# Reshaping a minibinder against a tail fibre assembly protein

The target is a Caudovirales tail fibre assembly protein from Enterobacterales, or possibly one domain of it.

Target sequence: MYQFSASTACFYPDELLPAYRDNNSLPADLIAVSDNVFHEFTGAPPEGKQRGAGADGSPSWVDVPPPTKAQLSKQAGAEKERRRTKAEDVIVPLARAVKYGMASQDEKTRLERWEKYSVLLSRVNPGDAPDIEWPVMPEATRSDDL

Starting minibinder, 73 residues: SLKELAKEFLKKLKGKDFDEAKEMIKEFMEENGISFKEFKKLNVELIKSGELKNLPPEPVSYAFMAYDDFQKQ

Predicted complex (target, then binder):
Amino acid sequence: MYQFSASTACFYPDELLPAYRDNNSLPADLIAVSDNVFHEFTGAPPEGKQRGAGADGSPSWVDVPPPTKAQLSKQAGAEKERRRTKAEDVIVPLARAVKYGMASQDEKTRLERWEKYSVLLSRVNPGDAPDIEWPVMPEATRSDDL
Amino acid sequence: SLKELAKEFLKKLKGKDFDEAKEMIKEFMEENGISFKEFKKLNVELIKSGELKNLPPEPVSYAFMAYDDFQKQ
């Protein structure tokens, strides 16, 4: 047997209600739900939906809300770090090849593009999300031109 | 520790549906050689200690429902 809380959109096993109560983490708005309801709303959500509550406090599928500014800033920070790491992985060996006179002209040109990208990337502020203009990554998702 | 491994595992269940979670729970218990009784005890201890305060309750609910499903086999 399970309880559902509209305020948390979460299910609580009856067996654990005393433990949640003792820890001061038990919602005040619990309603009992059948095992069938538990299975329905703990399965894969319909596309674009997440579990929420209806007006009567029962589980319901609701639209996934847009991200908050804090969530967008966190996502942007992670994307910046992913791009920075990728750029470093490309730049370091090319810079060494140039340093030791082992680079082709194509490699020198490639290094310049990635270094300029890295400079522009360093100026991105994740706190500006969602209003971020990302620099274009060199060679992103290109097929052969031929 | 096993308690800390269980805590980290429960975090991985966040956002999973029950079918996904059931398979992950089975694998976790097999990898660590623990029974459902032991896993339920760890969940209760983690809740009482407040270590799962920032985790939604569904990972623990899934463990209890998975136990019932496995008992039917």

The site on the target combines strand residues (Y2, C10 to P13, R51), one helical stretch (E15, L16, A19, Y20, N23) and another (F38, H39, T42) that runs into a loop (G43 to P45). Binder helix 4 lies across the middle. Helix 3 meets the side around target L16, while helix 2 and the loop before it meet the side around target T42.

Nothing here is measured: structures and binding outcomes alike are computational predictions. In each round, a script mutates the best design so far, which I call the working design. Mutated positions always belong to the binder.

## Round 1: S61A + D69E

In helix 4, S61 sits against target Y2, P13 and F38 and hydrogen bonds to the F11 backbone, while D69 only grazes target H39. Predicted engagement of the target is essentially unchanged, and the starting design stays.

A61 keeps P13 and F38 but gives up Y2 and the hydrogen bond, and E69 remains marginal. The serine hydroxyl appears dispensable, perhaps because its bond only just repays the cost of leaving water.

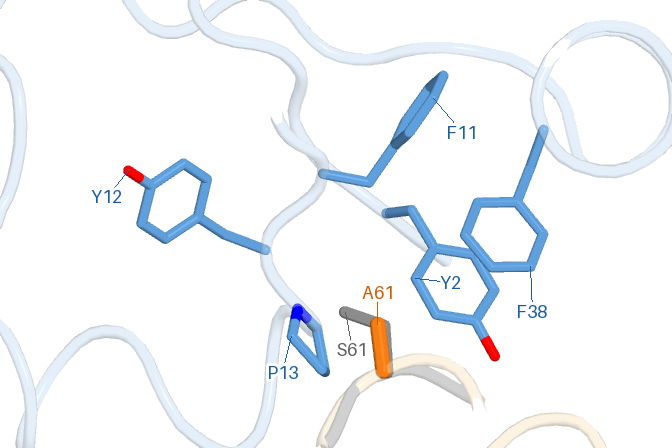
S61A beside target Y2, F11, P13 and F38, with the old side chain gray, the new one orange and target residues blue. Only one of the repeated predictions is pictured each time, with dashes for its possible hydrogen bonds; the description keeps to bonds found in a majority of the models.

## Round 2: P57M + V60Y

P57, early in helix 4, nestles among target C10, F11, Y12 and Y20, and V60 rests on target L16. With both mutations in place, the binder is expected to bind worse, and they are dropped.

The variant cannot be placed reliably on the target. Both side chains grow, so crowding is plausible, but I cannot blame either one alone.

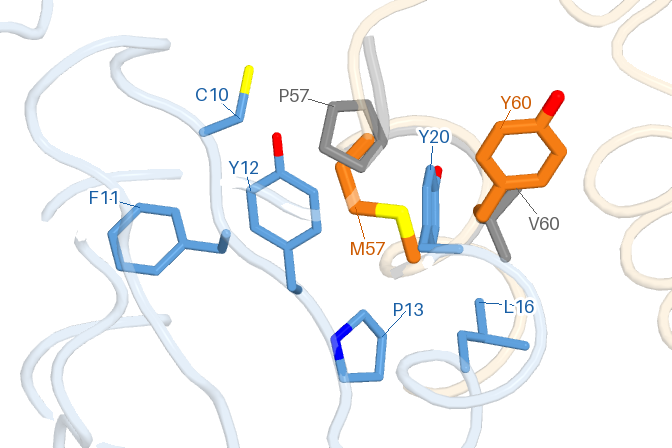
P57M + V60Y with target C10, F11, Y12, L16 and Y20.

## Round 3: P56L

P56, in the loop before helix 4, lightly brushes target C10. Given a leucine here, the binder is predicted to hold about as strongly, so proline stays.

L56 finds no consistent partner, which suggests a position at the rim that contributes little.

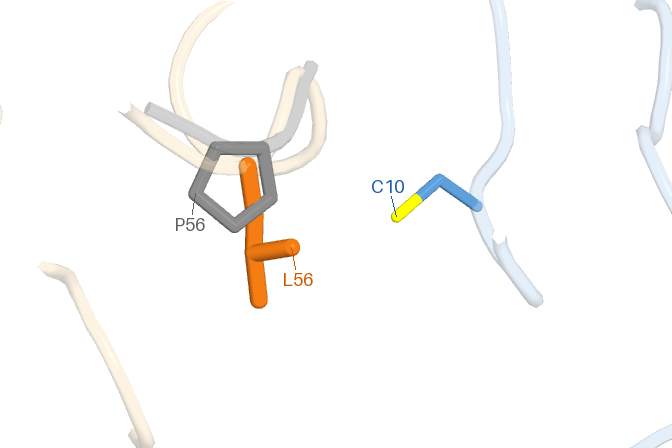
P56L near target C10.

## Round 4: F18Y + S61A

F18 in helix 2 leans on target H39 and shares a backbone-to-backbone hydrogen bond with target T42. S61 is the serine bonded to target F11. Modelled engagement stays about level, and neither mutation is kept.

Y18 retains the backbone bond and shifts its packing to T42, while A61 again touches just target P13 and F38. Either ring seems acceptable at 18, as suits a bond made by the main chain.

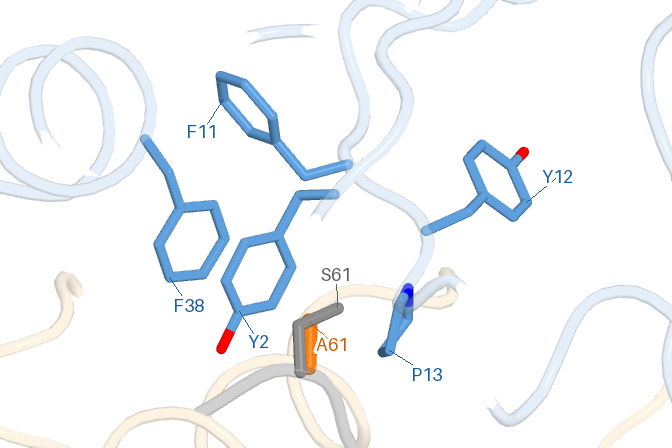
S61A among target Y2, F11, Y12, P13 and F38.

## Round 5: E58L + F64Q

In helix 4, E58 touches target C10 and forms a salt bridge with target R51, and F64 covers target E15 and L16. With this pair, computed binding is worse, and the working design stands.

No dependable pose emerges. Leucine cannot form the salt bridge and glutamine puts a polar group where a ring was, so either could contribute.

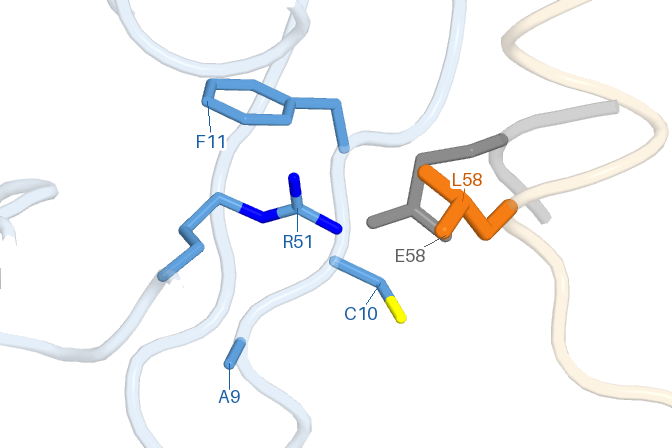
E58L with target C10, F11 and R51.

## Round 6: P56V + V60I

Loop residue P56 is at the edge of contact with target C10, and V60 lies against target L16. So mutated, the binder is expected to bind about as strongly, and the pair is set aside.

V56 now packs against C10 and I60 stays on L16, but binder P57 loses target F11. Modest aliphatic changes seem to fit here without adding much.

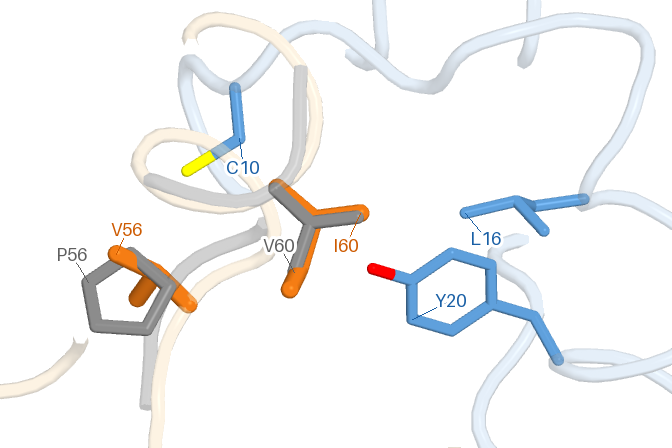
P56V + V60I with target C10, L16 and Y20.

## Round 7: E58S + F64G

These mutations remove the E58 salt bridge to target R51 and the F64 ring over target E15 and L16. Predicted engagement holds roughly steady, and nothing is carried forward.

The binder adopts a different pose, however. S58 meets target P13 and makes a backbone hydrogen bond to target Y20, while G64 skims target T42 and G43. This says little about whether the original pose can spare the two side chains.

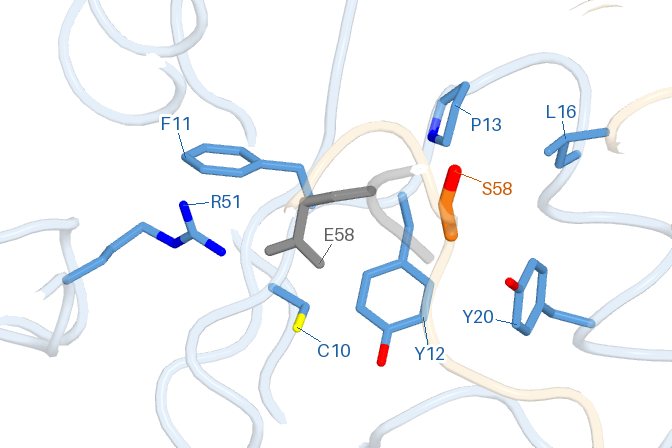
E58S with target C10, P13, Y20 and R51.

## Round 8: V44I + F64K

V44 in helix 3 only just reaches target L16, which F64 contacts along with target E15. With both changed, predicted binding is about the same, and the working design stays.

The variant has no trustworthy pose, so contacts cannot explain the result. I would not conclude that lysine pairs with E15.

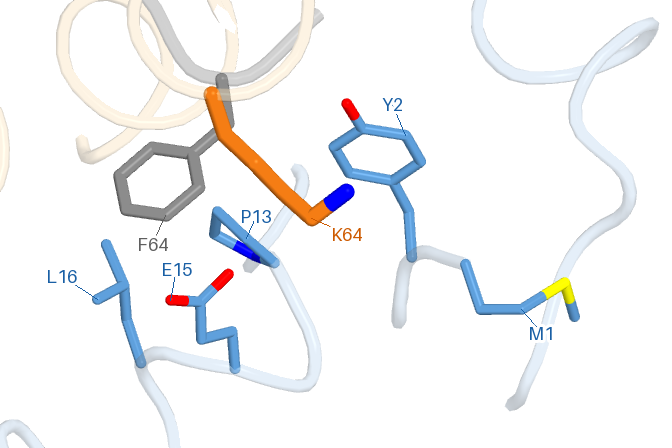
F64K near target Y2, P13, E15 and L16.

## Round 9: D17S + F64W

Loop residue D17 lies against target G43 and A44, and F64 against target E15 and L16. If both are replaced, the binder is modelled to bind about as strongly, so neither change is adopted.

W64 adds target P13 and a hydrogen bond to E15, whereas S17 hardly reaches the target loop. A gain may offset a loss, or both may be unimportant.

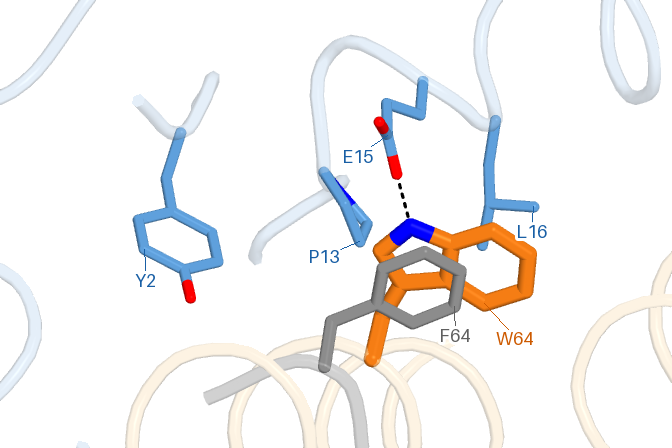
F64W with target Y2, P13, E15 and L16.

## Round 10: Y62L + M65Y

In helix 4, Y62 touches target F38 and T42. M65 contacts target Y2, F38 and H39, with a backbone hydrogen bond to Y2. Computed engagement is much as before, and the pair is not retained.

L62 keeps only T42. Y65 preserves the methionine's contacts and adds a hydrogen bond to H39, but packing is lost elsewhere, at target C10, F11 and E15, which may cancel any benefit.

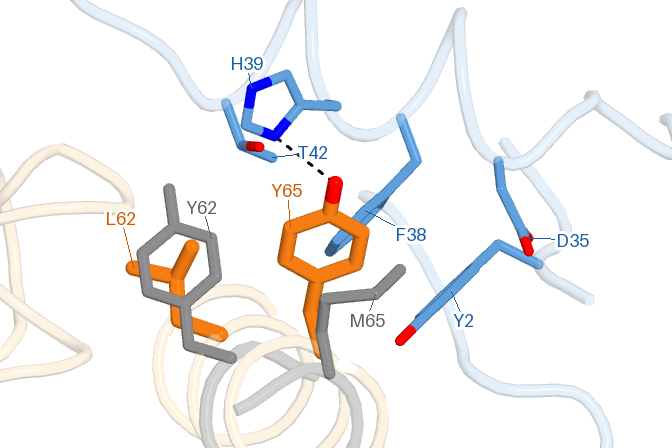
Y62L + M65Y with target Y2, F38, H39 and T42.

## Round 11: F18Y + S61V

F18 touches target H39 and bonds to the T42 backbone. S61 bonds to the target F11 backbone amid Y2, P13 and F38. With these mutations, the binder is predicted to bind better, and it becomes the working design.

V61 loses the hydrogen bond but keeps the packing, including the Y2 contact that alanine lost. Y18 keeps its backbone bond. Binder V44 gains target L16, binder F64 gains target P13, and binder I47 gains a backbone hydrogen bond to target N23, though some other packing lapses.

F18Y gave no gain alongside alanine in round 4, which points to valine. Its branched, nonpolar side chain probably fills this ring-lined space better than serine or alanine.

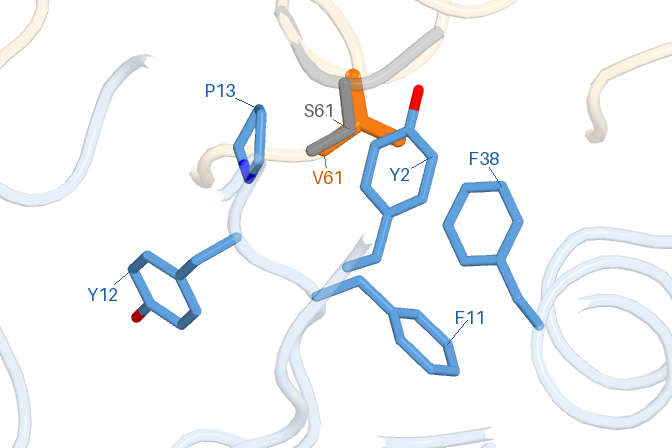
S61V among target Y2, F11, Y12, P13 and F38.

## Round 12: Y18Q + I47Y

Y18 makes the backbone bond to target T42. I47 in helix 3 sits on target L16 and Y20, with its backbone bond to N23. Predicted engagement falls sharply, and both mutations are discarded.

The pose is too uncertain to read. Tyrosine may be too bulky at 47, or losing the ring at 18 may unsettle helix 2; this round cannot separate the two.

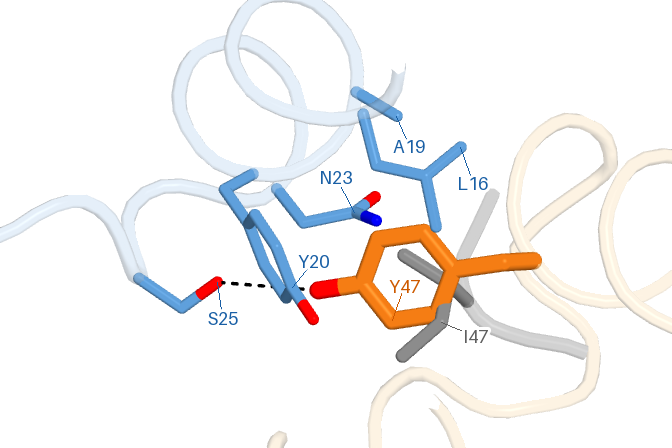
I47Y with target L16, A19, Y20 and N23.

## Round 13: M65R

In the current working design, M65 touches only target F38. With arginine there, the binder is expected to bind more strongly, and M65R is carried forward.

R65 packs against target F38 and H39 and hydrogen bonds to target T42, and binder Y18 and Y62 also settle onto T42. This gain belongs to a single mutation. Arginine's long stem likely stands in for methionine while its polar tip reaches a new partner.

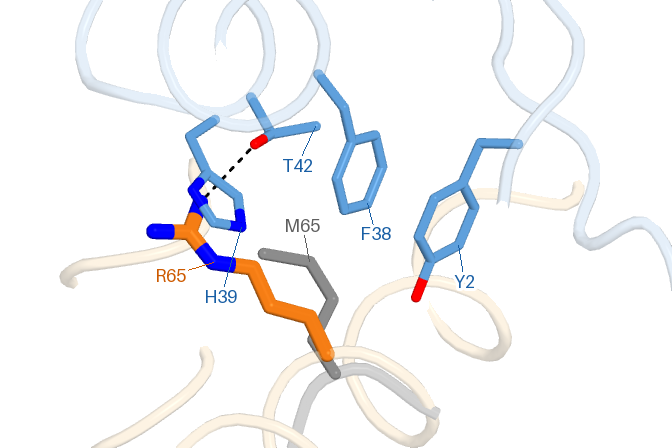
M65R with target Y2, F38, H39 and T42.

## Round 14: V61T + R65M

V61 is now surrounded by target Y2, F11, P13 and F38, and R65 spans target F38, H39 and T42. Modelled binding is worse with this pair, so valine and arginine stay.

T61 keeps the packing and restores the F11 backbone bond, and binder D68 gains a hydrogen bond to target Y2, but M65 retreats to F38 alone. Undoing round 13 could explain the loss; the new polar bonds apparently do not make up for it.

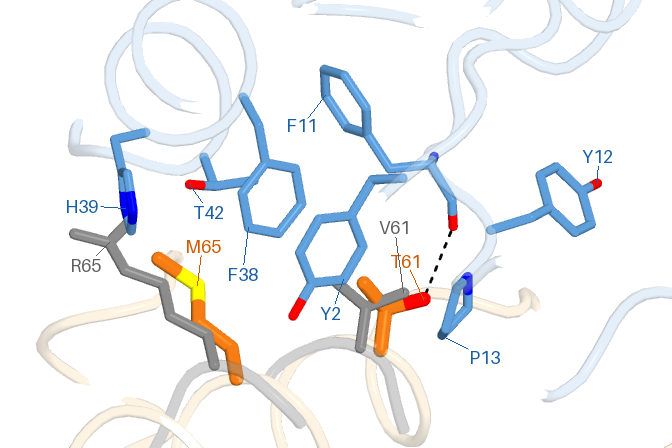
V61T + R65M with target Y2, F11, P13, F38, H39 and T42.

## Round 15: G50Q + R65L

G50, in a binder loop, makes glancing contact with target N23. R65 lies on target F38 and H39 and bonds to T42. Mutated this way, the binder is predicted to bind far less strongly, and the variant is dropped.

There is no reliable pose to inspect. Leucine cannot supply arginine's side-chain hydrogen bond, and replacing glycine may strain the loop, so both are suspects.

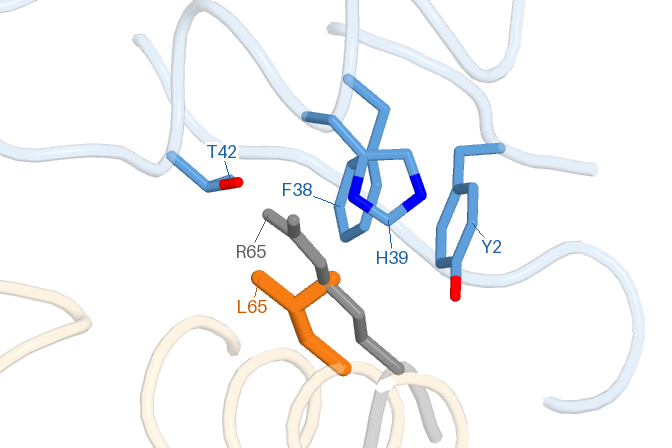
R65L with target Y2, F38, H39 and T42.

## Round 16: P57Y

P57 currently fits against target C10, Y12 and Y20. Computed engagement drops steeply with tyrosine, and proline is retained.

Y57 still touches Y12 and Y20 but loses C10, a small change for so large an effect. Proline's compact shape and rigid backbone probably both matter at the start of helix 4. That would also fit round 2, where methionine was part of a weaker predicted binder.

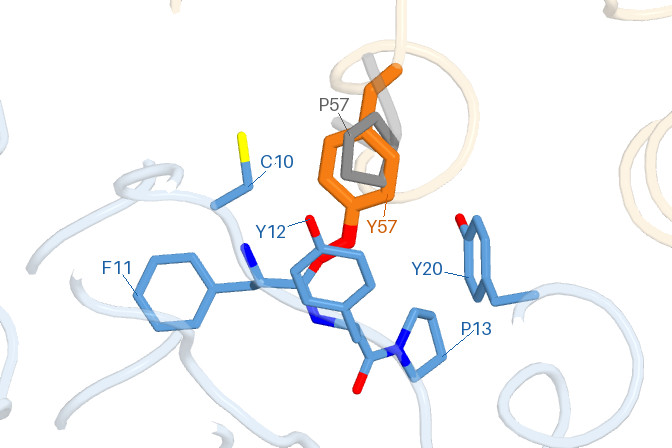
P57Y with target C10, F11, Y12 and Y20.

## Round 17: D17Y + I47V

D17 rests on target G43 and A44, while I47 contacts target L16 and Y20 and makes the backbone bond to N23. With these two in place, the binder is predicted to bind better, and both are kept.

Y17 extends along the target loop to P45. V47 preserves the isoleucine's contacts, although binder P57 loses target Y20. Aromatic rings pack well against proline, making Y17 an attractive explanation, but neither mutation is tested alone.

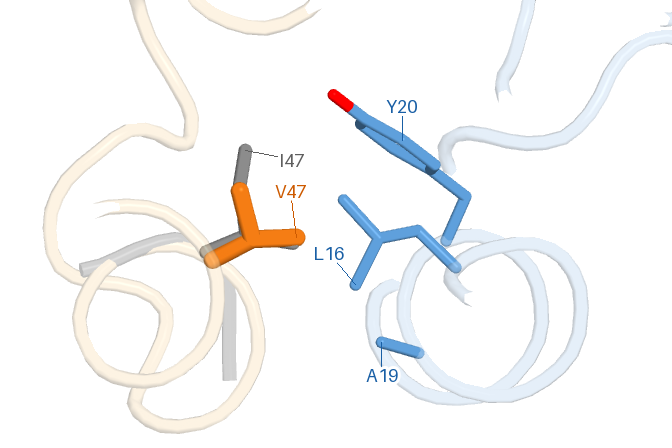
I47V with target L16, A19 and Y20.

## The resulting design

The best design carries D17Y + F18Y + I47V + S61V + M65R. It is predicted to bind far better than the starting design, and its interface is modelled with confidence.

Final sequence: SLKELAKEFLKKLKGKYYDEAKEMIKEFMEENGISFKEFKKLNVELVKSGELKNLPPEPVVYAFRAYDDFQKQ

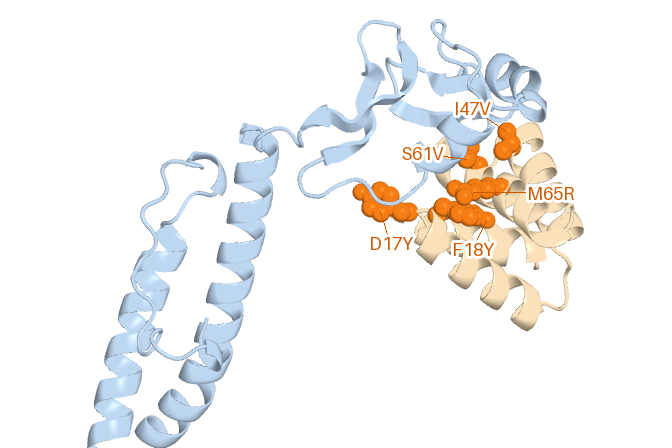
The whole final complex, with the target pale blue, the binder pale orange and side chains that differ from the start as orange spheres.

## What this target wants from a binder

The predictions favor an interface built around helix 4. The clearest preferences are a compact proline at 57 against target C10 and Y12, a small branched hydrophobe at 61 against target F11, P13 and F38, and an arginine at 65 that lies along target F38 and hydrogen bonds to T42 and the H39 backbone. An aromatic ring at 64 covers target Y2, P13, E15 and L16, though the evidence that it is required is mixed.

On the flanks, where the evidence comes from paired mutations, the favored design puts aliphatic residues at 44 and 47 on target L16, an aromatic residue at 18 beside target T42, and tyrosine at 17 along target G43 to P45. Salt bridges join binder K40 to target E15 and binder E58 to target R51, although neither is tested in isolation.

The predictions argue against a large side chain at 57 and, less certainly, against bulky rings at 47 or 60, loss of the ring at 18, or a purely nonpolar replacement for arginine at 65. They also give little reason to chase a hydrogen bond at 61, where close nonpolar packing appears to serve better.